The surface covered by this binder was a patch of β-strands, with neighboring loops and helices, on a DUF960 domain-containing protein from Bacillales. It mixed aromatic and aliphatic side chains with charged ones, many of them acidic.

Target sequence: MFEPNKLFYMTRAIAEELPVEHQQFIVQYILKHHQQLTDYLQIFEFYIEDDQQWFIQRQEEPERETTIFVELTTARPIERKVWIMDQVDHVMMLFPEDY

The binder was an antibody Fv with a heavy chain (HC) and a light chain (LC).

Starting design: VH: QVQLVQSGAEVKKPGSSVKVSCKASGYTYSTGVISWVRQAPGQGLEYLGIIFSVDGITNYNEKFKGRVTITADKSTSTAYMELSSLRSEDTAVYYCAREYRLINIPAGIMAVWGQGTMVTVSS VL: DVVMTQSPLSLPVTLGQPASISCRSSQSVDDIDGMSRLYWFQQRPGQSPRRLIYEISNRDSGVPDRFSGSGSGTDFTLKISRVEAEDVGVYYCMQKRPMQLTFGQGTKLEIK

Predicted structure:
Amino acid sequence: MFEPNKLFYMTRAIAEELPVEHQQFIVQYILKHHQQLTDYLQIFEFYIEDDQQWFIQRQEEPERETTIFVELTTARPIERKVWIMDQVDHVMMLFPEDY
Amino acid sequence: QVQLVQSGAEVKKPGSSVKVSCKASGYTYSTGVISWVRQAPGQGLEYLGIIFSVDGITNYNEKFKGRVTITADKSTSTAYMELSSLRSEDTAVYYCAREYRLINIPAGIMAVWGQGTMVTVSS
Amino acid sequence: DVVMTQSPLSLPVTLGQPASISCRSSQSVDDIDGMSRLYWFQQRPGQSPRRLIYEISNRDSGVPDRFSGSGSGTDFTLKISRVEAEDVGVYYCMQKRPMQLTFGQGTKLEIK
């Protein structure tokens, strides 16, 4: 799942509301760790701690949770949940409400 | 092979509540997207709502918002749909359906369906 | 809300002949955010629904190639090239816009 040669698509809401820098961190994380991503649904929870950007990456089966510091250069920190879904021939980035 | 096994038929009085269960069978973990659909006798399919069991996010058909609650229990691989303030027009077969993934099988909503649970609301 | 209208509601077909079921949406449901948001389901007598077609035209695994889906915008079609006895049942289209899912009324296919 999440093979590096898959096309990444995003919803209009992601394109309009999630800063490009945050999108790029998700894509880079997936490309780096794709062999360890074994659930079709990956969850990225962006949160702010001490005015710094973090995310928790989660999957349900097998249960896996990883906390990552996000070193932003241009965007401001946000609190938002983002889903990444493997749709076999492509990967979709979306907010939960876009499903 | 995954199967969804639902709880048995129920007879309820108007004004009461019903809670239907949906358990995944054929593997040890029932994560993913679970949808609920009903079908009144002789009528078509009607969407109730959806849950993403991994983080508990739900979406409900506006018609049922305030009366329907969908939950999931990861430890038992079981989803639940509860409908409150029952009326005679809530008499229907209630189905669960889920997204199902195997290697080389397309993902997508309502790929696998439970057997249905008849709920009868009568005085 | 998006209303899904199927036509015909009753479809008697001679065994071995083609059948065609129309589904029209009150709003566009194709290619929203790169997702084609139209699905077809079959419900045989006494059975749970079964998904046949996802995202307008993709057959599910195990669905015979005599079934095909097509369409765009607001107009969609399910075709059966040669109806067989096991095809008897009710066929539903469904749209999945974000935060909103609705089914068509169903088309009852019968052998005449």

All structures and binding outcomes here were computed by a model, and none was measured in an experiment. Binder residues carry an HC or LC prefix and are numbered sequentially along each chain; unprefixed residues belong to the target. Each mutant was built on and compared with the baseline, the best design up to that point.

## Mutant 1: CDR-H1 and H2

HC Val33Leu changed a residue that only grazed Tyr40 and Tyr99, while HC Asp55Trp replaced one that formed a salt bridge with Lys81 and a hydrogen bond to Trp83. Predicted affinity was lower, and no reliable pose emerged. Losing the salt bridge was a plausible cause, though the mutations were not separated.

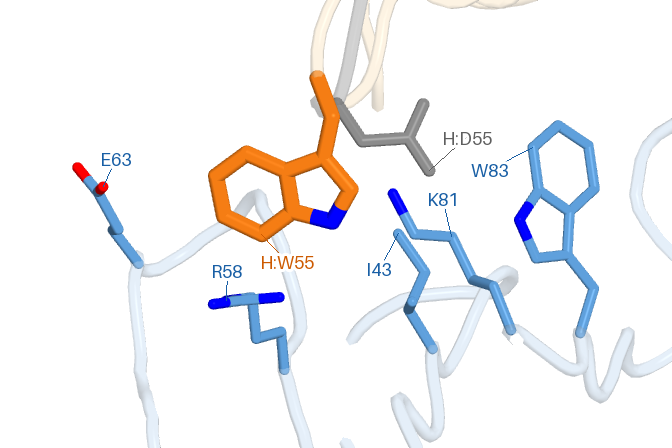
HC Asp55Trp with Ile43, Arg58, Lys81 and Trp83, showing the old side chain in gray, the new one in orange and target residues in blue. These views use one predicted model apiece and draw its polar contacts as dashes; a bond that most other predictions lack is treated as absent in the text.

## Mutant 2: CDR-H1

HC Tyr29Leu removed a tyrosine that hydrogen-bonded to Glu60 and lay against Glu60 and Glu61. The mutant was predicted to bind more weakly. Its placement was uncertain, but a purely nonpolar side chain may have been a poor neighbor for these glutamates.

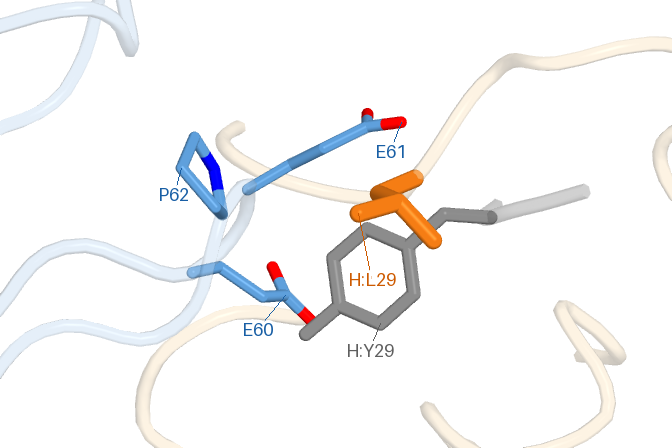
HC Tyr29Leu, overlaid on the baseline pose, with Glu60, Glu61 and Pro62.

## Mutant 3: CDR-H1

HC Tyr29Ser exchanged the same tyrosine beside Glu60 and Glu61 for a small polar residue. Predicted affinity was about the same, so the baseline stayed. The serine made a backbone hydrogen bond to Glu61, and HC Thr28 also bonded to that glutamate. The ring therefore seemed dispensable when other polar contacts took its place.

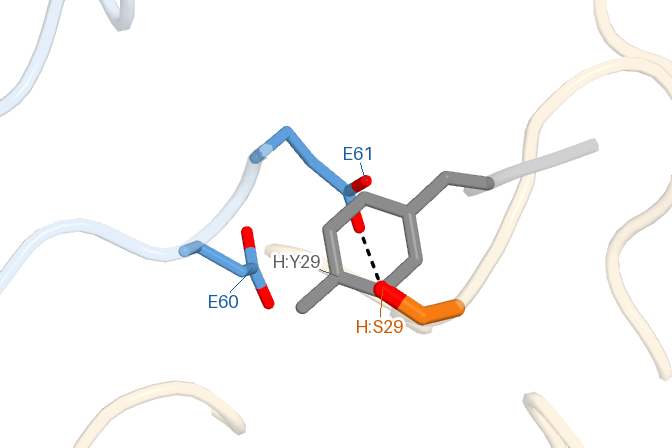
HC Tyr29Ser with Glu60 and Glu61.

## Mutant 4: CDR-L3

LC Pro98Asp put a carboxylate where proline had rested against the target's Asp98. This was expected to reduce affinity. The model settled on no clear pose, although repulsion between the aspartates was a reasonable suspect.

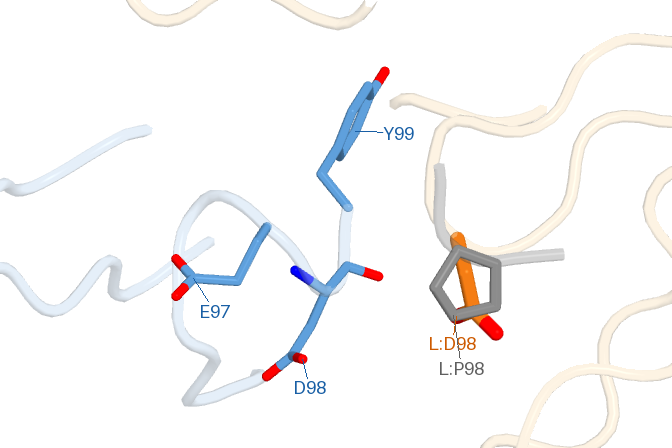
LC Pro98Asp with the target's Glu97, Asp98 and Tyr99.

## Mutant 5: CDR-H2 and L1

HC Ile57Gln altered a contact with Pro96, and LC Arg37Ile removed an arginine that hydrogen-bonded to the Asp98 backbone. Together they lowered predicted affinity. Isoleucine's side chain could not supply that bond, but without a dependable structure neither mutation could be singled out.

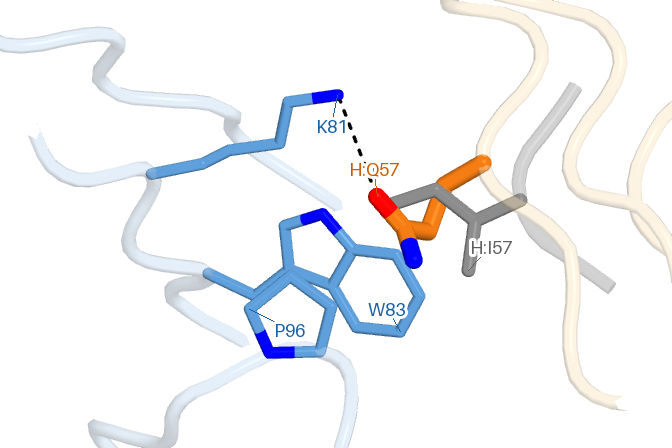
HC Ile57Gln with Lys81, Trp83 and Pro96.

## Mutant 6: CDR-H1 and H2

HC Thr31Ile replaced a threonine in faint contact with Asp39 and Glu60, and HC Ile57Asn replaced the isoleucine against Pro96. This mutant was predicted to bind more tightly and became the baseline.

HC Ile31 made a backbone hydrogen bond to Glu60, and HC Asn57 settled against Trp83. HC Val54 gained contact with Gln59 and HC Ile109 with Tyr99, while LC Lys96 lost its hydrogen bond to the Tyr99 backbone. A closer heavy-chain fit may have outweighed that loss, with the credit belonging to the pair.

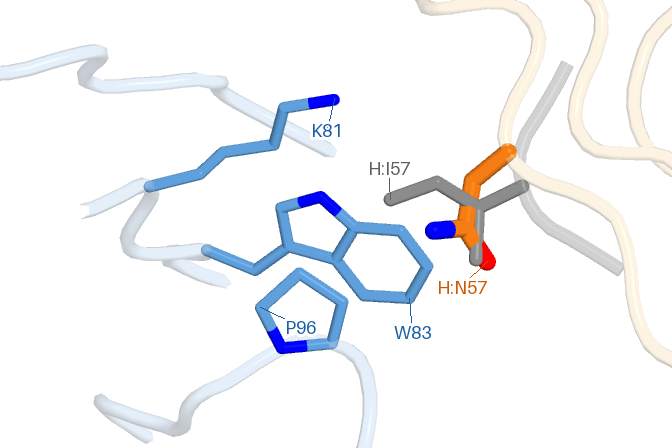
HC Ile57Asn with Lys81, Trp83 and Pro96.

## Mutant 7: CDR-H1 and H2

HC Gly32Lys added a side chain where the backbone bonded to Glu60, and HC Asn57Glu changed the residue against Trp83. Predicted affinity hardly moved, and neither mutation was kept.

In a shifted pose, HC Lys32 formed salt bridges with Asp39 and Glu60 and touched Tyr40, while HC Glu57 paired with Lys81. However, HC Ile31 lost its bond to Glu60, and HC Val54 left Gln59 and Glu60. The gains and losses apparently cancelled.

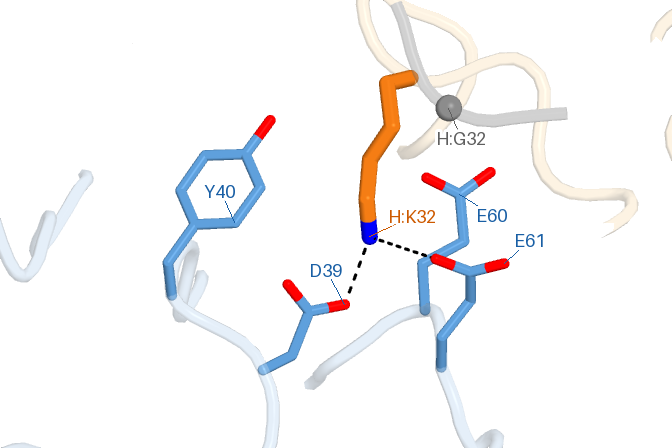
HC Gly32Lys with Asp39, Tyr40, Glu60 and Glu61.

## Mutant 8: CDR-H3

HC Glu99Leu replaced a glutamate that leaned on Tyr40 and hydrogen-bonded to it. Predicted affinity was far lower, with no trustworthy pose. Leucine offered similar bulk but no acceptor, suggesting that the polar contact mattered.

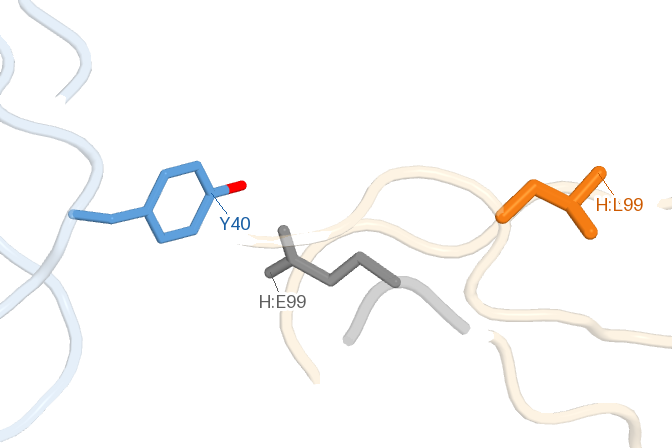
HC Glu99Leu, overlaid on the baseline pose, with Tyr40.

## Mutant 9: CDR-H2

HC Asp55Val removed an aspartate nestled among Ile43, Lys81 and Trp83, where it paired with the lysine's charge and hydrogen-bonded to the tryptophan. The mutation was expected to reduce affinity sharply. The complex could not be modelled with confidence, but valine's hydrocarbon probably could not make up for those polar interactions.

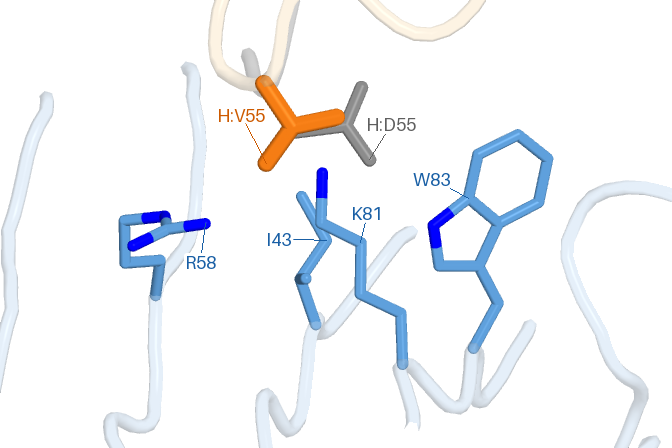
HC Asp55Val with Ile43, Arg58, Lys81 and Trp83.

## Mutant 10: CDR-H2

HC Asp55Tyr put an aromatic ring in the same spot by Ile43, Lys81 and Trp83. Binding was predicted to be much weaker, again without a clear pose. Tyrosine could hydrogen-bond, but like valine and tryptophan it lacked a negative charge, which pointed to a need for the compact carboxylate.

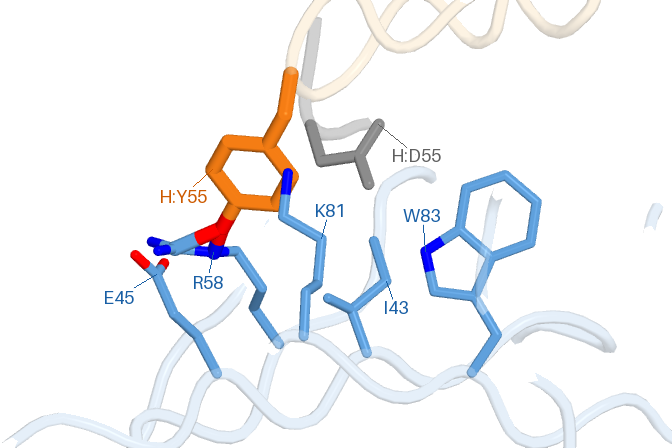
HC Asp55Tyr with Ile43, Glu45, Arg58, Lys81 and Trp83.

## Mutant 11: CDR-H3

HC Arg101Leu replaced an arginine that had paired with Asp86 at the start and now formed salt bridges with Asp39 and Glu60. Predicted affinity fell steeply. No convincing pose was found, but leucine presumably left that acidic patch without its countercharge.

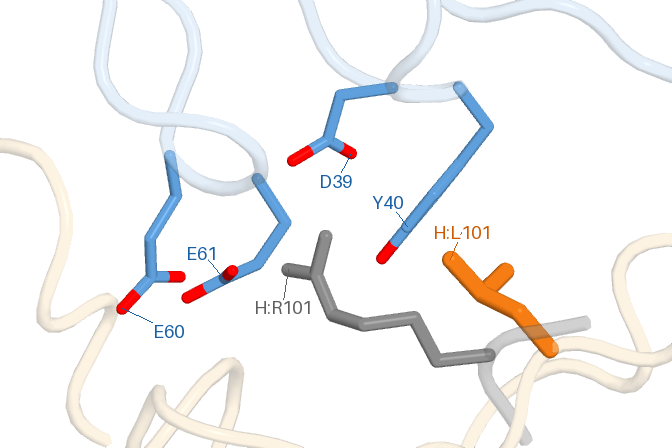
HC Arg101Leu with Asp39, Tyr40, Glu60 and Glu61.

## Mutant 12: CDR-H2 and H3

HC Val54Arg enlarged a residue tucked against Ile43, Gln59 and Glu60, while HC Arg101Tyr removed the partner of Asp39 and Glu60. The mutant was predicted to bind far more weakly, and its geometry was unresolved. Losing the CDR-H3 charge may have been enough, so the effect of arginine at HC position 54 remained unknown.

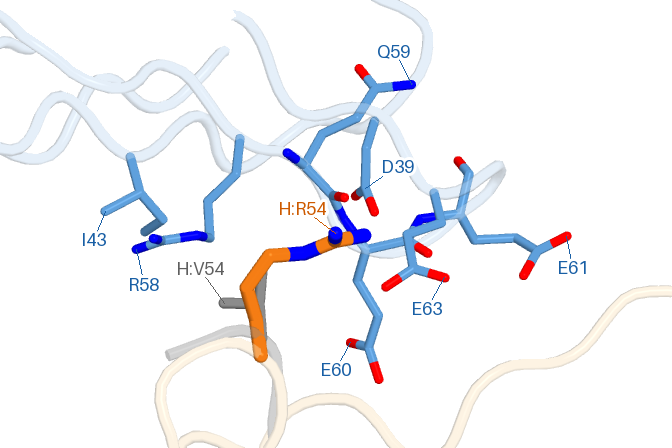
HC Val54Arg, overlaid on the baseline pose, with target residues including Ile43, Arg58, Gln59 and Glu60.

## Mutant 13: CDR-H3 and L3

HC Ile103Lys changed a residue that brushed Met1, and LC Pro98Lys replaced the proline against the target's Asp98. Predicted affinity was much higher, and both mutations entered the baseline.

The lysines made only light contact, HC Lys103 with Met1 and LC Lys98 with Asp98 and Tyr99. Elsewhere, HC Thr28 bonded to Glu61 and LC Ile32 met Met92, but several contacts disappeared, including the LC Arg37 bond to Asp98, and HC Glu99 approached the like-charged Glu60. These contacts did not readily explain so large a gain. Added positive charge may have suited the acidic surface, consistent with the drop for LC Pro98Asp, but neither lysine was tested alone.

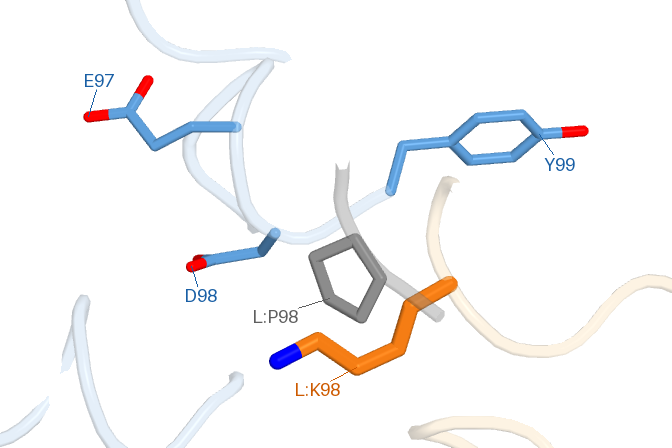
LC Pro98Lys with the target's Glu97, Asp98 and Tyr99.

## Mutant 14: CDR-H3

HC Arg101Leu removed the arginine engaging Asp39, Glu60 and Tyr40, and HC Lys103Ser shortened the lysine near Met1. The pair was expected to reduce affinity greatly and yielded no reliable structure. HC Arg101Leu alone had done the same on an earlier baseline, making it the likelier cause.

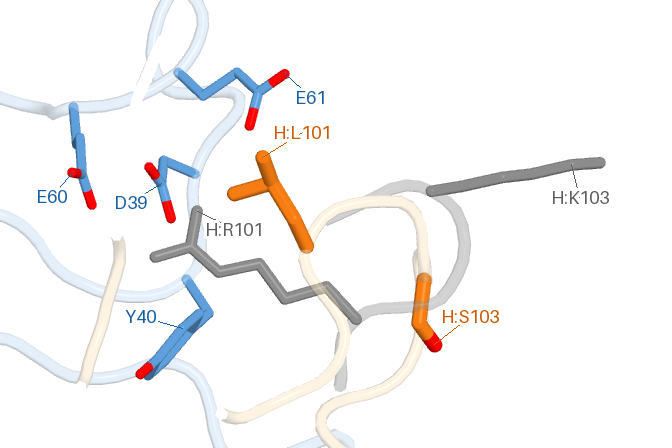
HC Arg101Leu and HC Lys103Ser, overlaid on the baseline pose, with Asp39, Tyr40, Glu60 and Glu61.

## Mutant 15: CDR-L1

LC Gly34Asp changed a glycine that had no consistent contact with the target. The mutant was predicted to bind far more tightly and took over as the baseline.

The aspartate had no lasting contact either. Its neighbor LC Met35, however, now lay against Met92, Leu94 and Tyr99, while LC Ile32 left Met92 and LC Asp33 left His90 and Met92. Replacing a flexible glycine may have favored a loop shape that presented the methionine to this hydrophobic patch.

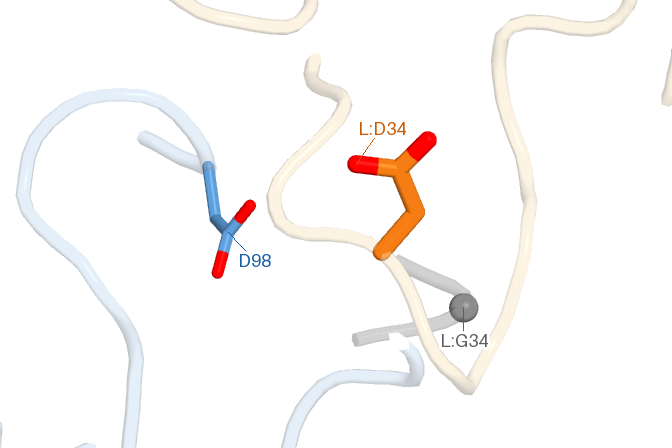
LC Gly34Asp with the target's Asp98, the previous binder overlaid on the new pose.

## Mutant 16: CDR-H1 and L1

HC Thr28Asn altered a residue now only skimming Glu61, and LC Met35Lys replaced the methionine on Met92, Leu94 and Tyr99. Predicted affinity was much lower. HC Asn28 still skimmed Glu61, but LC Lys35 lay against His90 instead, LC Asp33 returned to His90 and Met92, and LC Lys98 lost a backbone hydrogen bond with Tyr99. The charged lysine probably suited the hydrophobic patch poorly, though its effect was not isolated.

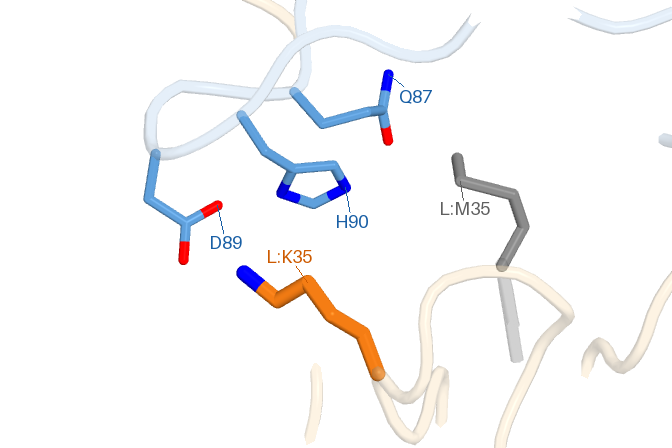
LC Met35Lys with Gln87, Asp89 and His90, the baseline binder overlaid on the new pose.

## Mutant 17: CDR-H2 and H3

HC Phe52Ile removed a ring touching Leu41, Trp83 and Tyr99, and HC Pro106Val replaced a proline against Tyr40. Much weaker binding was predicted. The pose shifted: HC Ile52 reached only Trp83, HC Val106 had no stable contact, HC Asp55 slipped off Ile43 and HC Asn57 off Trp83. Poorer packing at either mutated site could have been responsible.

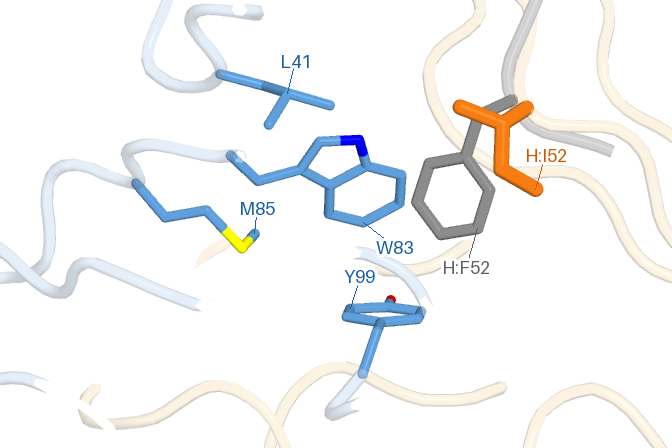
HC Phe52Ile with Leu41, Trp83, Met85 and Tyr99.

## The best design

Mutant 15 was the best overall, with far higher predicted affinity than the start. It carried HC Thr31Ile, HC Ile57Asn, HC Ile103Lys, LC Gly34Asp and LC Pro98Lys.

Final design: VH: QVQLVQSGAEVKKPGSSVKVSCKASGYTYSIGVISWVRQAPGQGLEYLGIIFSVDGNTNYNEKFKGRVTITADKSTSTAYMELSSLRSEDTAVYYCAREYRLKNIPAGIMAVWGQGTMVTVSS VL: DVVMTQSPLSLPVTLGQPASISCRSSQSVDDIDDMSRLYWFQQRPGQSPRRLIYEISNRDSGVPDRFSGSGSGTDFTLKISRVEAEDVGVYYCMQKRKMQLTFGQGTKLEIK

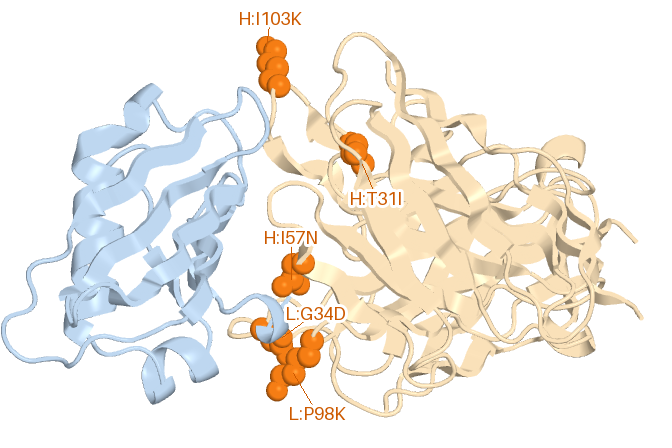
The final complex, with the target in pale blue, the binder in pale orange and side chains differing from the start as orange spheres.

## What this target wanted

The predictions favored matched polar partners in the heavy chain: a small acid at HC 55 for Lys81 and Trp83, arginine at HC 101 for Asp39 and Glu60, and glutamate at HC 99 to hydrogen-bond with Tyr40. A nonpolar replacement at any of these sharply lowered predicted affinity. HC 29 accepted either tyrosine or serine but fared worse with leucine.

They also favored hydrophobic cover, with HC Phe52 spanning Leu41, Trp83 and Tyr99, HC Pro106 on Tyr40, and LC Met35 on Met92, Leu94 and Tyr99, although these were replaced only in paired mutations. Aspartate at LC 34 seemed to help indirectly, by positioning that methionine. Isoleucine at HC 31 with asparagine at HC 57 was favored as a pair, as were lysines at HC 103 and LC 98.

By these predictions, the changes to avoid were stripping charge from the polar anchors, placing an acid at LC 98 beside the target's Asp98 and, less certainly, shrinking or charging the side chains that covered the hydrophobic patches.